# Shaping an antibody against the Sorting nexin-41 PX domain

Our target is the PX domain of Sorting nexin-41 from Candida albicans. The site we are looking at brings together strands, helices and a loop near the end of the sequence, and it mixes hydrophobic side chains with charged ones.

Here is the target: NDSQLQVDIINSEKLVNSSVIVYTIELSSPTTKIVVKRRYSEFKSLRDNLLKLFPTLIIPPIPEKHSILSYLLNTINHSHEISIIEMRKRYFKMFLDDLIFQSDYKLKNCPLLHKFFDPNYELC

And here is the starting antibody Fv: VH: EVQLVQSGAEVKKPGSSVKVSCKASGYDFDDLFLHWVRQAPGQGLEWIGEIVAFDDTIKYNQKFKDRATLTVDKSTSTAYMELSSLRSEDTAVYYCARRPLPFERVEDNVWGQGTLVTVSS VL: DIQMTQSPSSVSASVGDRVTITCKASQSVYDYLAWYQQKPGKSPKLLIYKALNLHSGVPSRFSDSGSGTDFTLTISSLQPEDFATYFCQQLYSSPFTFGGGTKVEIK

Co-folded model of the target and the binder:
């Protein structure tokens, strides 16, 4: 019984000498946790490859990098970078919650999800 | 349930190569993170490397990187480990095994039966 | 490479005894640690993997504790089938190194 499992996006940071934001993901229970760092392109790679493997599944969305919504948020909110990062953290959490905890996805056997939570692997 | 069946014992001369096969049967070969481990007689376990069957991603122990080659053949659900330039200290039982993964039951983690490779002059 | 130091190297015990095996990593491996049982002439068998195992059929007398660098496998009441060699393995950073093993022998 793993009803106490949680996934959270607990931090974000810029990579050294880069404009890339890296998000720290924690998957935890009362007795254990897994911590990995993933950037936007790795979330996109996960989703894109899941769509290829499971064309009949409904795969949850992630924020588009250049969406009209992202543009509008940048235009309206003068603290643009902070607002975009917090929006991405929220949507990434919702995306992972749906993948990991929804019954419509059989993700326990999916190697892409296993790689996503493995610090030795990167998704490109 | 995944079952891993390895090729039979081999006797090899120093300087030659060996290729050990590991045939998986069970549900889905693409789900396997397969690692190779060896055990010299009376010794502990030594990790050689890992291959992800889905996309052929490989990690090698640097000790073996120049001599070991890991491959998979999805059409036969078979993984291979080839070790070249064999020496007497390569005498060991070589295992293929499913690497432990999150969200997985312990009993679904399986090991092959092992392949004894003996390197002697 | 992360070194895994396992102790003791052997222990003599009787059926019913409590047996404790420790494993120390040279740097943090968080909860990425597995325990294996190997009987003579057989392949290792996974007993416990700390990182997010779903429920398993491992006998309840086997338990693990620890995180980071110091880990313990405990057999609360040793059974005849538990006489074997036990190994830890870290699965945090390749090469995924093993401890040297602990042989549990009948007294």
């Amino acid at each position: 019984n793993d009803s106490q499992l949680q996934v959270d996006i607990i931090n974000s940071e810029k990579l050294v000498n880069s404009s890339v934001i890296v998000y720290t993901i924690e998957l935890s229970s009362p007795t254990t946790k897994i911590v990995v760092k993933r950037r936007y392109s790795e979330f996109k790679s996960l989703r894109d490859n899941l769509l290829k493997l499971f064309p009949t599944l409904i795969i949850p969305p992630i924020p588009e990098k250049h969406s009209i919504l992202s543009y509008l948020l940048n235009t309206i909110n003068h603290s643009h970078e902070i607002s975009i990062i917090e929006m991405r953290k929220r949507y990434f959490k919702m995306f992972l919650d749906d993948l990991i905890f929804q019954s419509d996805y059989k993700l326990k056997n999916c190697p892409l999800l296993h790689k996503f939570f493995d610090p030795n692997y990167e998704l490109c | 349930e995944v079952q891993l069946v390895q090729s039979g014992a081999e006797v090899k001369k120093p300087g030659s190569s060996v290729k050990v096969s590991c045939k998986a049967s069970g549900y889905d070969f693409d789900d396997l993170f397969l690692h190779w481990v060896r055990q010299a007689p009376g010794q502990g376990l030594e990790w050689i490397g890992e291959i992800v069957a889905f996309d052929d991603t490989i990690k090698y122990n640097q000790k073996f990187k120049d001599r070991a080659t890991l491959t998979v053949d999805k059409s036969t659900s078979t993984a291979y480990m080839e070790l070249s330039s064999l020496r007497s200290e390569d005498t060991a039982v070589y295992y293929c095994a499913r690497r432990p993964l999150p969200f997985e039951r312990v009993e679904d983690n399986v090991w092959g039966q092992g392949t004894l490779v003996t390197v002697s002059s | 490479d992360i070194q895994m130091t396992q102790s003791p190297s052997s222990v003599s015990a009787s059926v019913g005894d409590r047996v404790t095996i420790t494993c120390k990593a040279s740097q943090s491996v968080y909860d990425y640690l597995a325990w294996y049982q190997q009987k003579p002439g057989k392949s290792p068998k996974l007993l416990i993997y700390k990182a997010l195992n779903l429920h398993s059929g491992v006998p309840s007398r086997f338990s693990d504790s620890g995180s980071g660098t110091d880990f313990t496998l405990t057999i609360s009441s040793l059974q005849p089938e538990d006489f074997a060699t036990y190994f830890c393995q870290q699965l945090y950073s390749s090469p995924f190194t093993f401890g040297g093993g602990t042989k549990v022998e009948i007294k």

We call the antibody's heavy chain HC and its light chain LC, and number each sequentially. Whenever we speak of an effect on binding, it comes from a calculation on a modelled structure, with no experiment behind it. Each trial makes one mutation in the reference, meaning the best design so far, and is ranked against it.

## The LC loops and the HC side of the target's loop

We begin with Y to W at LC position 32, in CDR-L1. The starting design has no reliable placement on the target, so we cannot say what the tyrosine touches. The mutation is predicted to stabilize the complex greatly, and this variant becomes the reference. The tryptophan rests against target I34 and P119. Its larger ring probably bridges strand and loop, helping to settle the antibody in place.

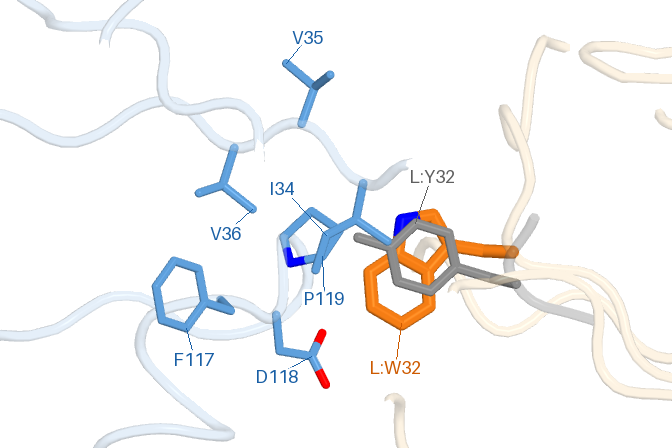
Y to W at LC position 32, with the old side chain in gray, the new one in orange, and target residues, including I34 and P119, in blue. The close-ups each come from a single predicted structure, whose polar contacts are dashed; the text goes by what most predictions agree on, which may be fewer bonds.

Next comes Y to R at LC position 92, in CDR-L3, where the tyrosine lies against target P119. The predicted effect is strongly negative. The model no longer places the antibody reliably, perhaps because a flexible, charged chain cannot reproduce the tyrosine's fit beside the proline.

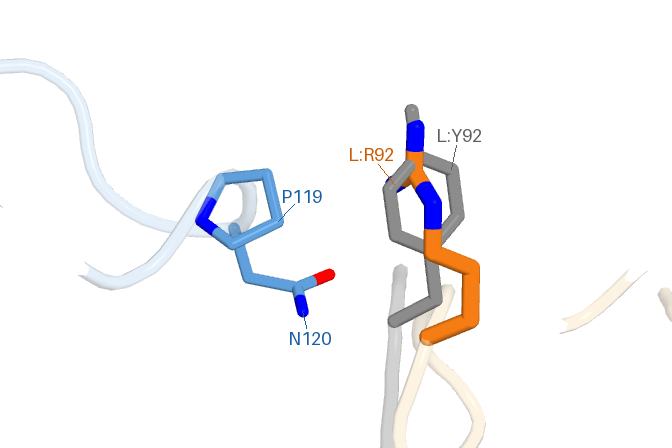
Y to R at LC position 92, beside target P119 and N120.

Over in CDR-H2, we try D to L at HC position 55. The aspartate forms a salt bridge with target K115. This mutation is predicted to destabilize the complex severely, and the docking becomes uncertain. Leucine cannot pair with a positive charge, which is the likely cost.

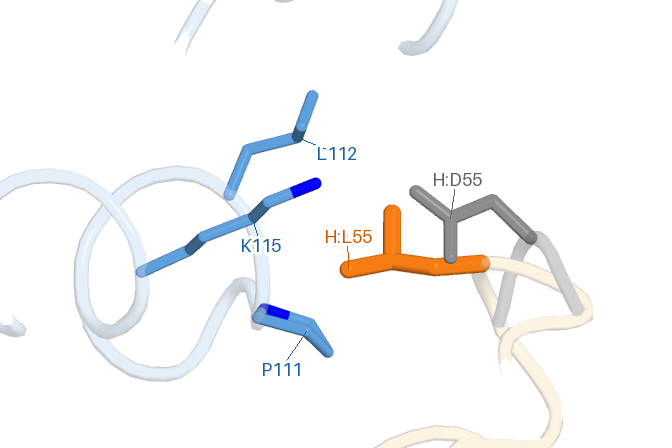
D to L at HC position 55, near target P111, L112 and K115.

Back at the tyrosine on target P119, we make Y to F at LC position 92, removing only the hydroxyl. The predicted effect is large and negative. Apparently the ring alone is not enough, though with no dependable structure for this variant, the hydroxyl's role remains unexplained.

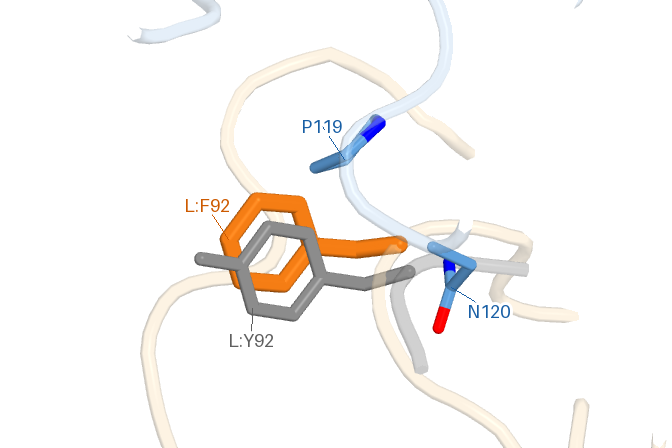
Y to F at LC position 92, with target P119 and N120.

Nearby is S to T at LC position 94, whose backbone hydrogen-bonds to target N120. The mutation is predicted to stabilize the complex, and we carry it forward. Threonine keeps the bond and also presses against N120, while HC K59 gives up its packing there. The added methyl group may fill the space a little better.

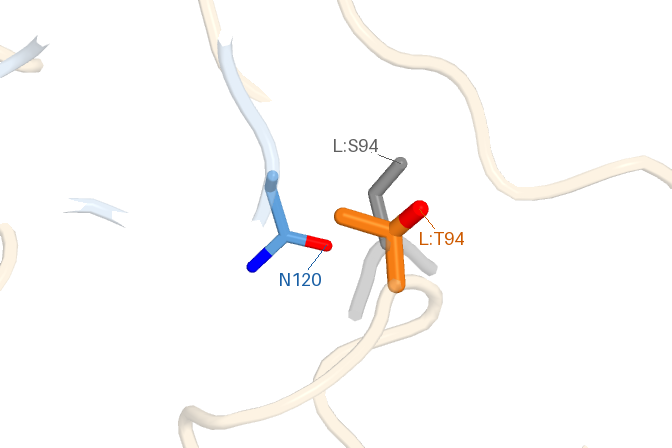
S to T at LC position 94, next to target N120.

## CDR-H1, CDR-H3 and CDR-L3

Now consider D to F at HC position 31, in CDR-H1, where the aspartate only grazes target N109 and P111. The predicted effect is negative. Yet the ring lies against target K106, N109, C110 and P111, while HC F103 gains target H114 and LC D31 gains target T32. The contacts do not explain the loss, so touching more of the target is no guarantee.

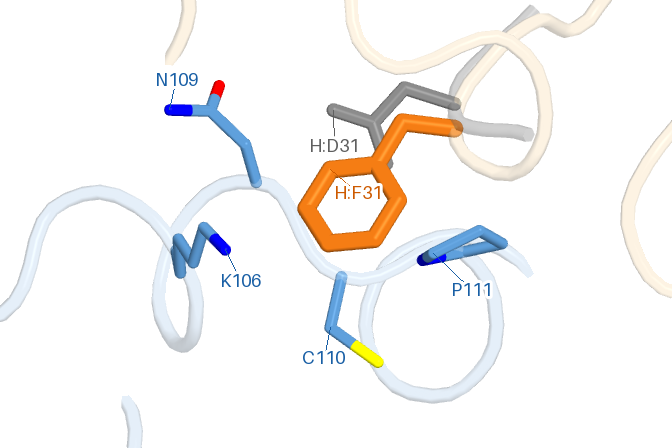
D to F at HC position 31, with target K106, N109, C110 and P111.

Our next trial is L to E at LC position 91, a CDR-L3 leucine that just brushes target N120. It is predicted to destabilize the complex greatly, leaving no trustworthy arrangement. The leucine may support the antibody's own loops, in a spot where a charge is hard to accommodate.

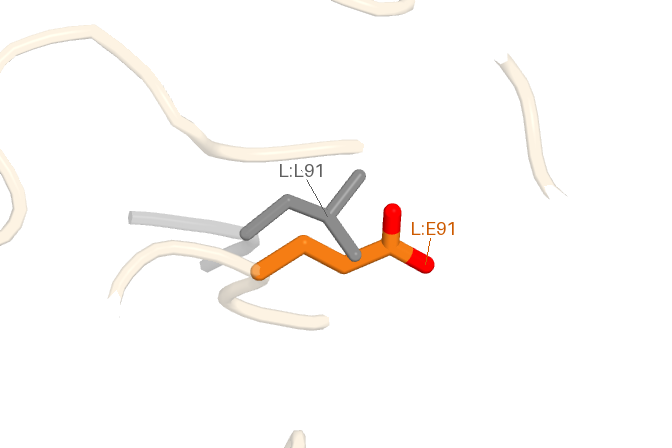
L to E at LC position 91, with no target residue near enough to show.

In CDR-H3, we make F to N at HC position 103. The phenylalanine sits on target L5 and L27. Here the predicted effect is sharply negative, and the binding geometry becomes unclear. A small polar amide is presumably a poor partner for these leucines.

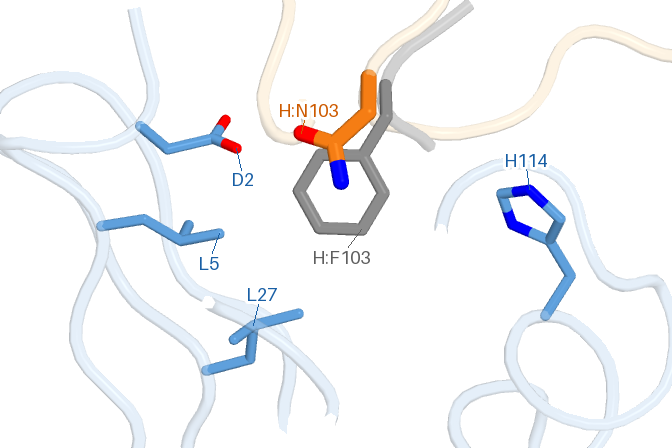
F to N at HC position 103, near target D2, L5, L27 and H114.

What about Y to I at LC position 92? In the current reference, the tyrosine meets target P119 and makes a backbone hydrogen bond to N120. Isoleucine is predicted to destabilize the complex heavily, and no convincing placement emerges. Taken with arginine and phenylalanine, this suggests that the position needs ring and hydroxyl together.

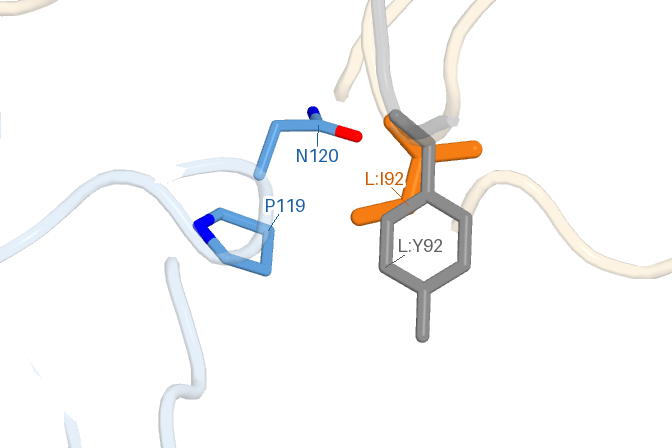
Y to I at LC position 92, alongside target P119 and N120.

We turn to F to Y at HC position 33, in CDR-H1. This ring nestles among target P111, H114, K115 and Y121. The predicted effect is very negative, and the model loses its settled orientation. Such an enclosed spot may have no room for a hydroxyl.

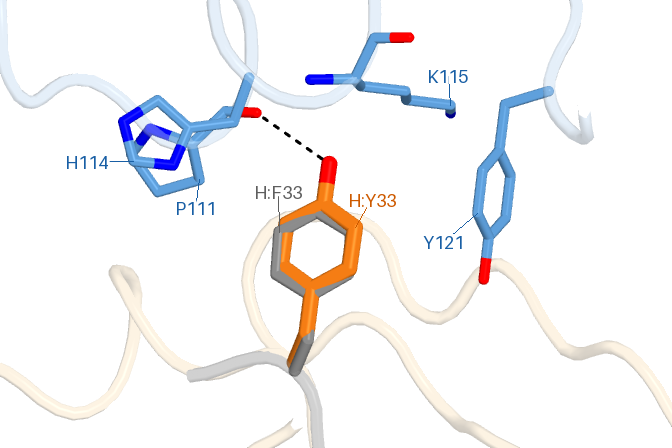
F to Y at HC position 33, among target P111, H114, K115 and Y121.

Then we have S to Y at LC position 93, where the serine hardly reaches target N120. This mutation is predicted to destabilize the complex. The tyrosine leans on target P119, HC K59 regains its packing on target N120, and LC D31 meets target T32. Those gains do not account for the result; possibly the bulk strains CDR-L3.

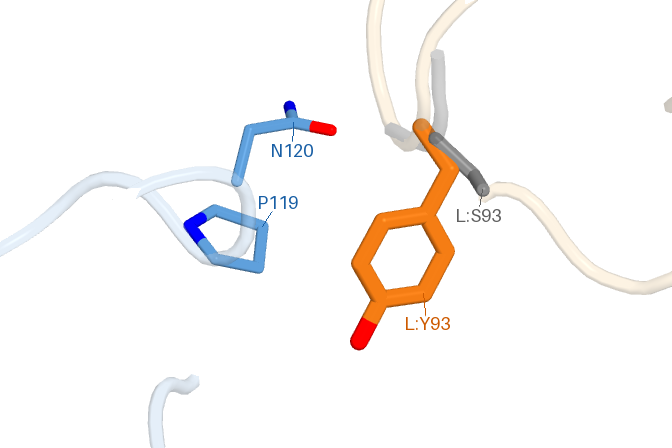
S to Y at LC position 93, by target P119 and N120.

## The CDR-H1 rim

At the edge of the interface, we try D to T at HC position 30, which has only glancing contact with target P111. The predicted effect is positive, and this becomes the reference. Threonine touches P111 just as lightly, and LC T94 loses its packing against target N120, so the contacts offer no explanation. Removing a charge from this acidic loop might ease repulsion within it.

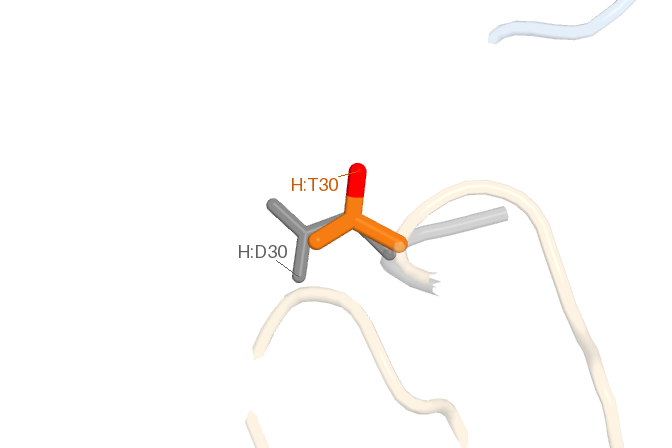
D to T at HC position 30, with no target residue close enough to be drawn.

Close by is D to N at HC position 28, where the aspartate skims target K106. The predicted effect is essentially neutral, so the reference stands. Asparagine has no lasting target contact, while HC F103 picks up target K108. This position seems to matter little, and removing a charge from the loop evidently does not always help.

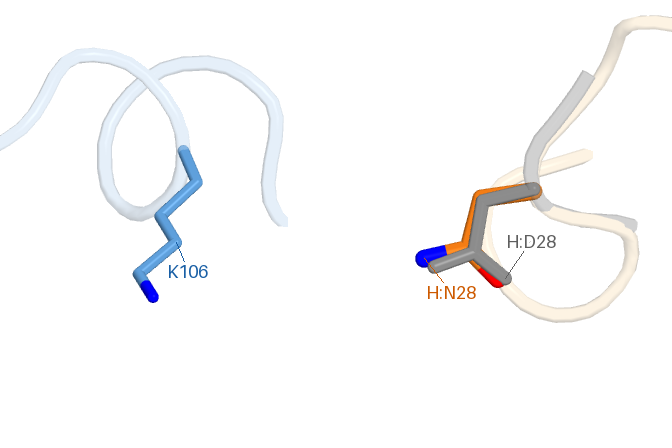
D to N at HC position 28, near target K106.

## The target's strands and the neighbouring leucines

In CDR-L2, we make A to Y at LC position 51. The alanine lightly touches target T32 and I34. The mutation is predicted to destabilize the complex strongly. Tyrosine settles on I34, but LC L52 loses both its packing on target S28 and its backbone hydrogen bond to T32. The large ring probably pushes its neighbour away from the strands.

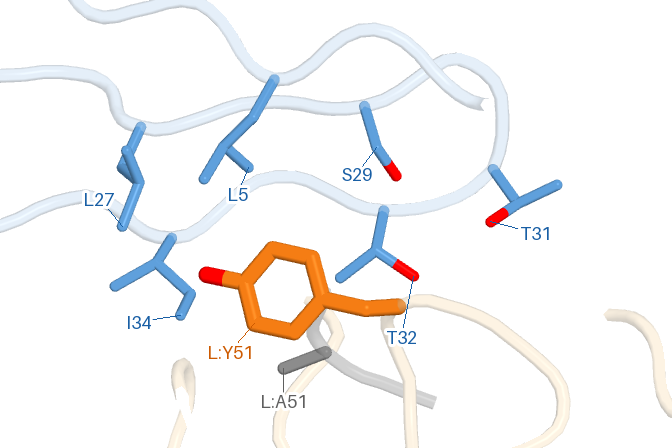
A to Y at LC position 51, with the old binder overlaid on the new pose, near target L27, S29, T32 and I34.

We return to CDR-H3 for F to L at HC position 103, where the ring now contacts target L5, L27 and I100. Predicted stability is about unchanged, and we keep phenylalanine. Leucine retains only L5, and HC D31 loses its packing on target N109. Being nonpolar seems to count for more here than being aromatic.

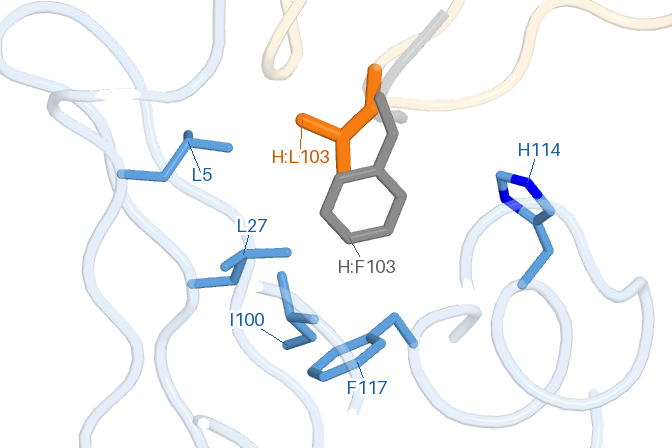
F to L at HC position 103, with target L5, L27 and I100.

Starting from the same ring and the same contacts, we try F to Y at HC position 103. The predicted effect is strongly negative. Tyrosine holds target L5 and L27 but loses I100. HC D31 also slips off target N109, and LC L52 loses its backbone bond to target T32. As with asparagine, a polar group appears unwelcome on this hydrophobic patch.

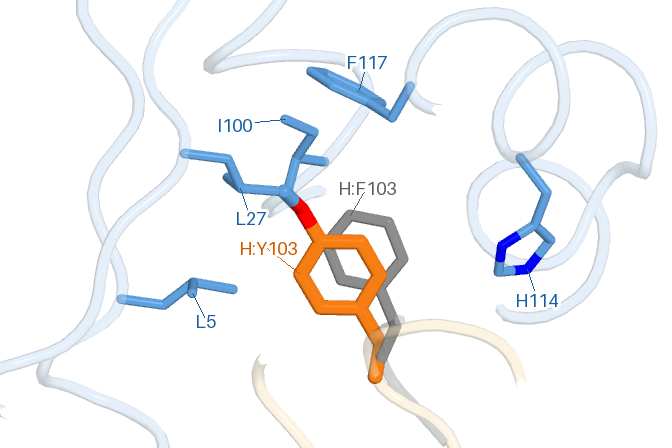
F to Y at HC position 103, facing target L5, L27 and I100.

Now take L to Y at LC position 52. This leucine fits against target L27, S28 and I34, with its backbone bonded to T32. The mutation is predicted to destabilize the complex. Tyrosine merely grazes target S29 and T32, although LC A51 gains packing on I34. The ring is probably too large for the leucine's niche.

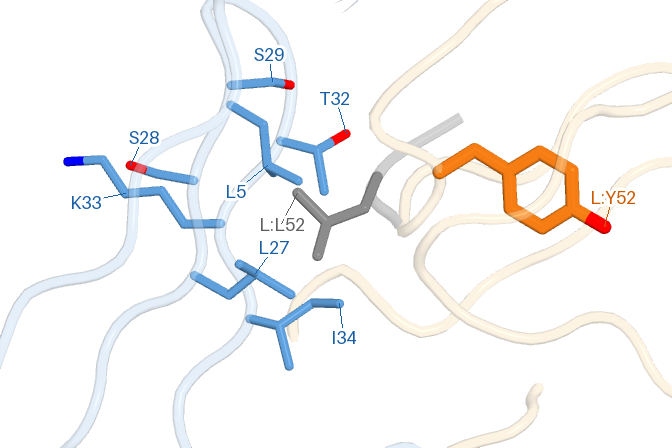
L to Y at LC position 52, beside target L27, S28, S29, T32 and I34.

## The whole interface

The best design of the series carries Y to W at LC position 32, S to T at LC position 94, and D to T at HC position 30. Together they are predicted to stabilize the complex greatly relative to the start, though the modelled interface is only moderately certain.

Here is its sequence: VH: EVQLVQSGAEVKKPGSSVKVSCKASGYDFTDLFLHWVRQAPGQGLEWIGEIVAFDDTIKYNQKFKDRATLTVDKSTSTAYMELSSLRSEDTAVYYCARRPLPFERVEDNVWGQGTLVTVSS VL: DIQMTQSPSSVSASVGDRVTITCKASQSVYDWLAWYQQKPGKSPKLLIYKALNLHSGVPSRFSDSGSGTDFTLTISSLQPEDFATYFCQQLYSTPFTFGGGTKVEIK

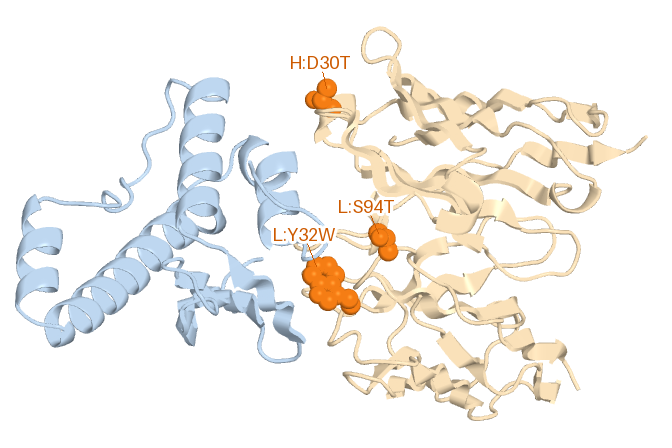
The whole final complex, with the target in pale blue, the binder in pale orange, and side chains that differ from the start as orange spheres.

So what does this target want? Around its P119, the predictions favor particular aromatics: tryptophan at LC 32, reaching across to target I34, and tyrosine at LC 92. Threonine is preferred to serine at LC 94, beside target N120. They also favor phenylalanine at HC 33, between the target's helix and Y121, and an acidic side chain at HC 55, opposite target K115.

Toward the strands, they favor nonpolar side chains that fit: phenylalanine or leucine at HC 103, leucine at LC 52 and a small alanine at LC 51. At the rim, threonine ranks above aspartate at HC 30.

The predictions argue against added hydroxyls at HC 33 and HC 103, a polar amide at HC 103, and an acidic side chain at LC 91. They also discourage large rings at HC 31 and at LC 51, 52 and 93, even where those rings add contacts.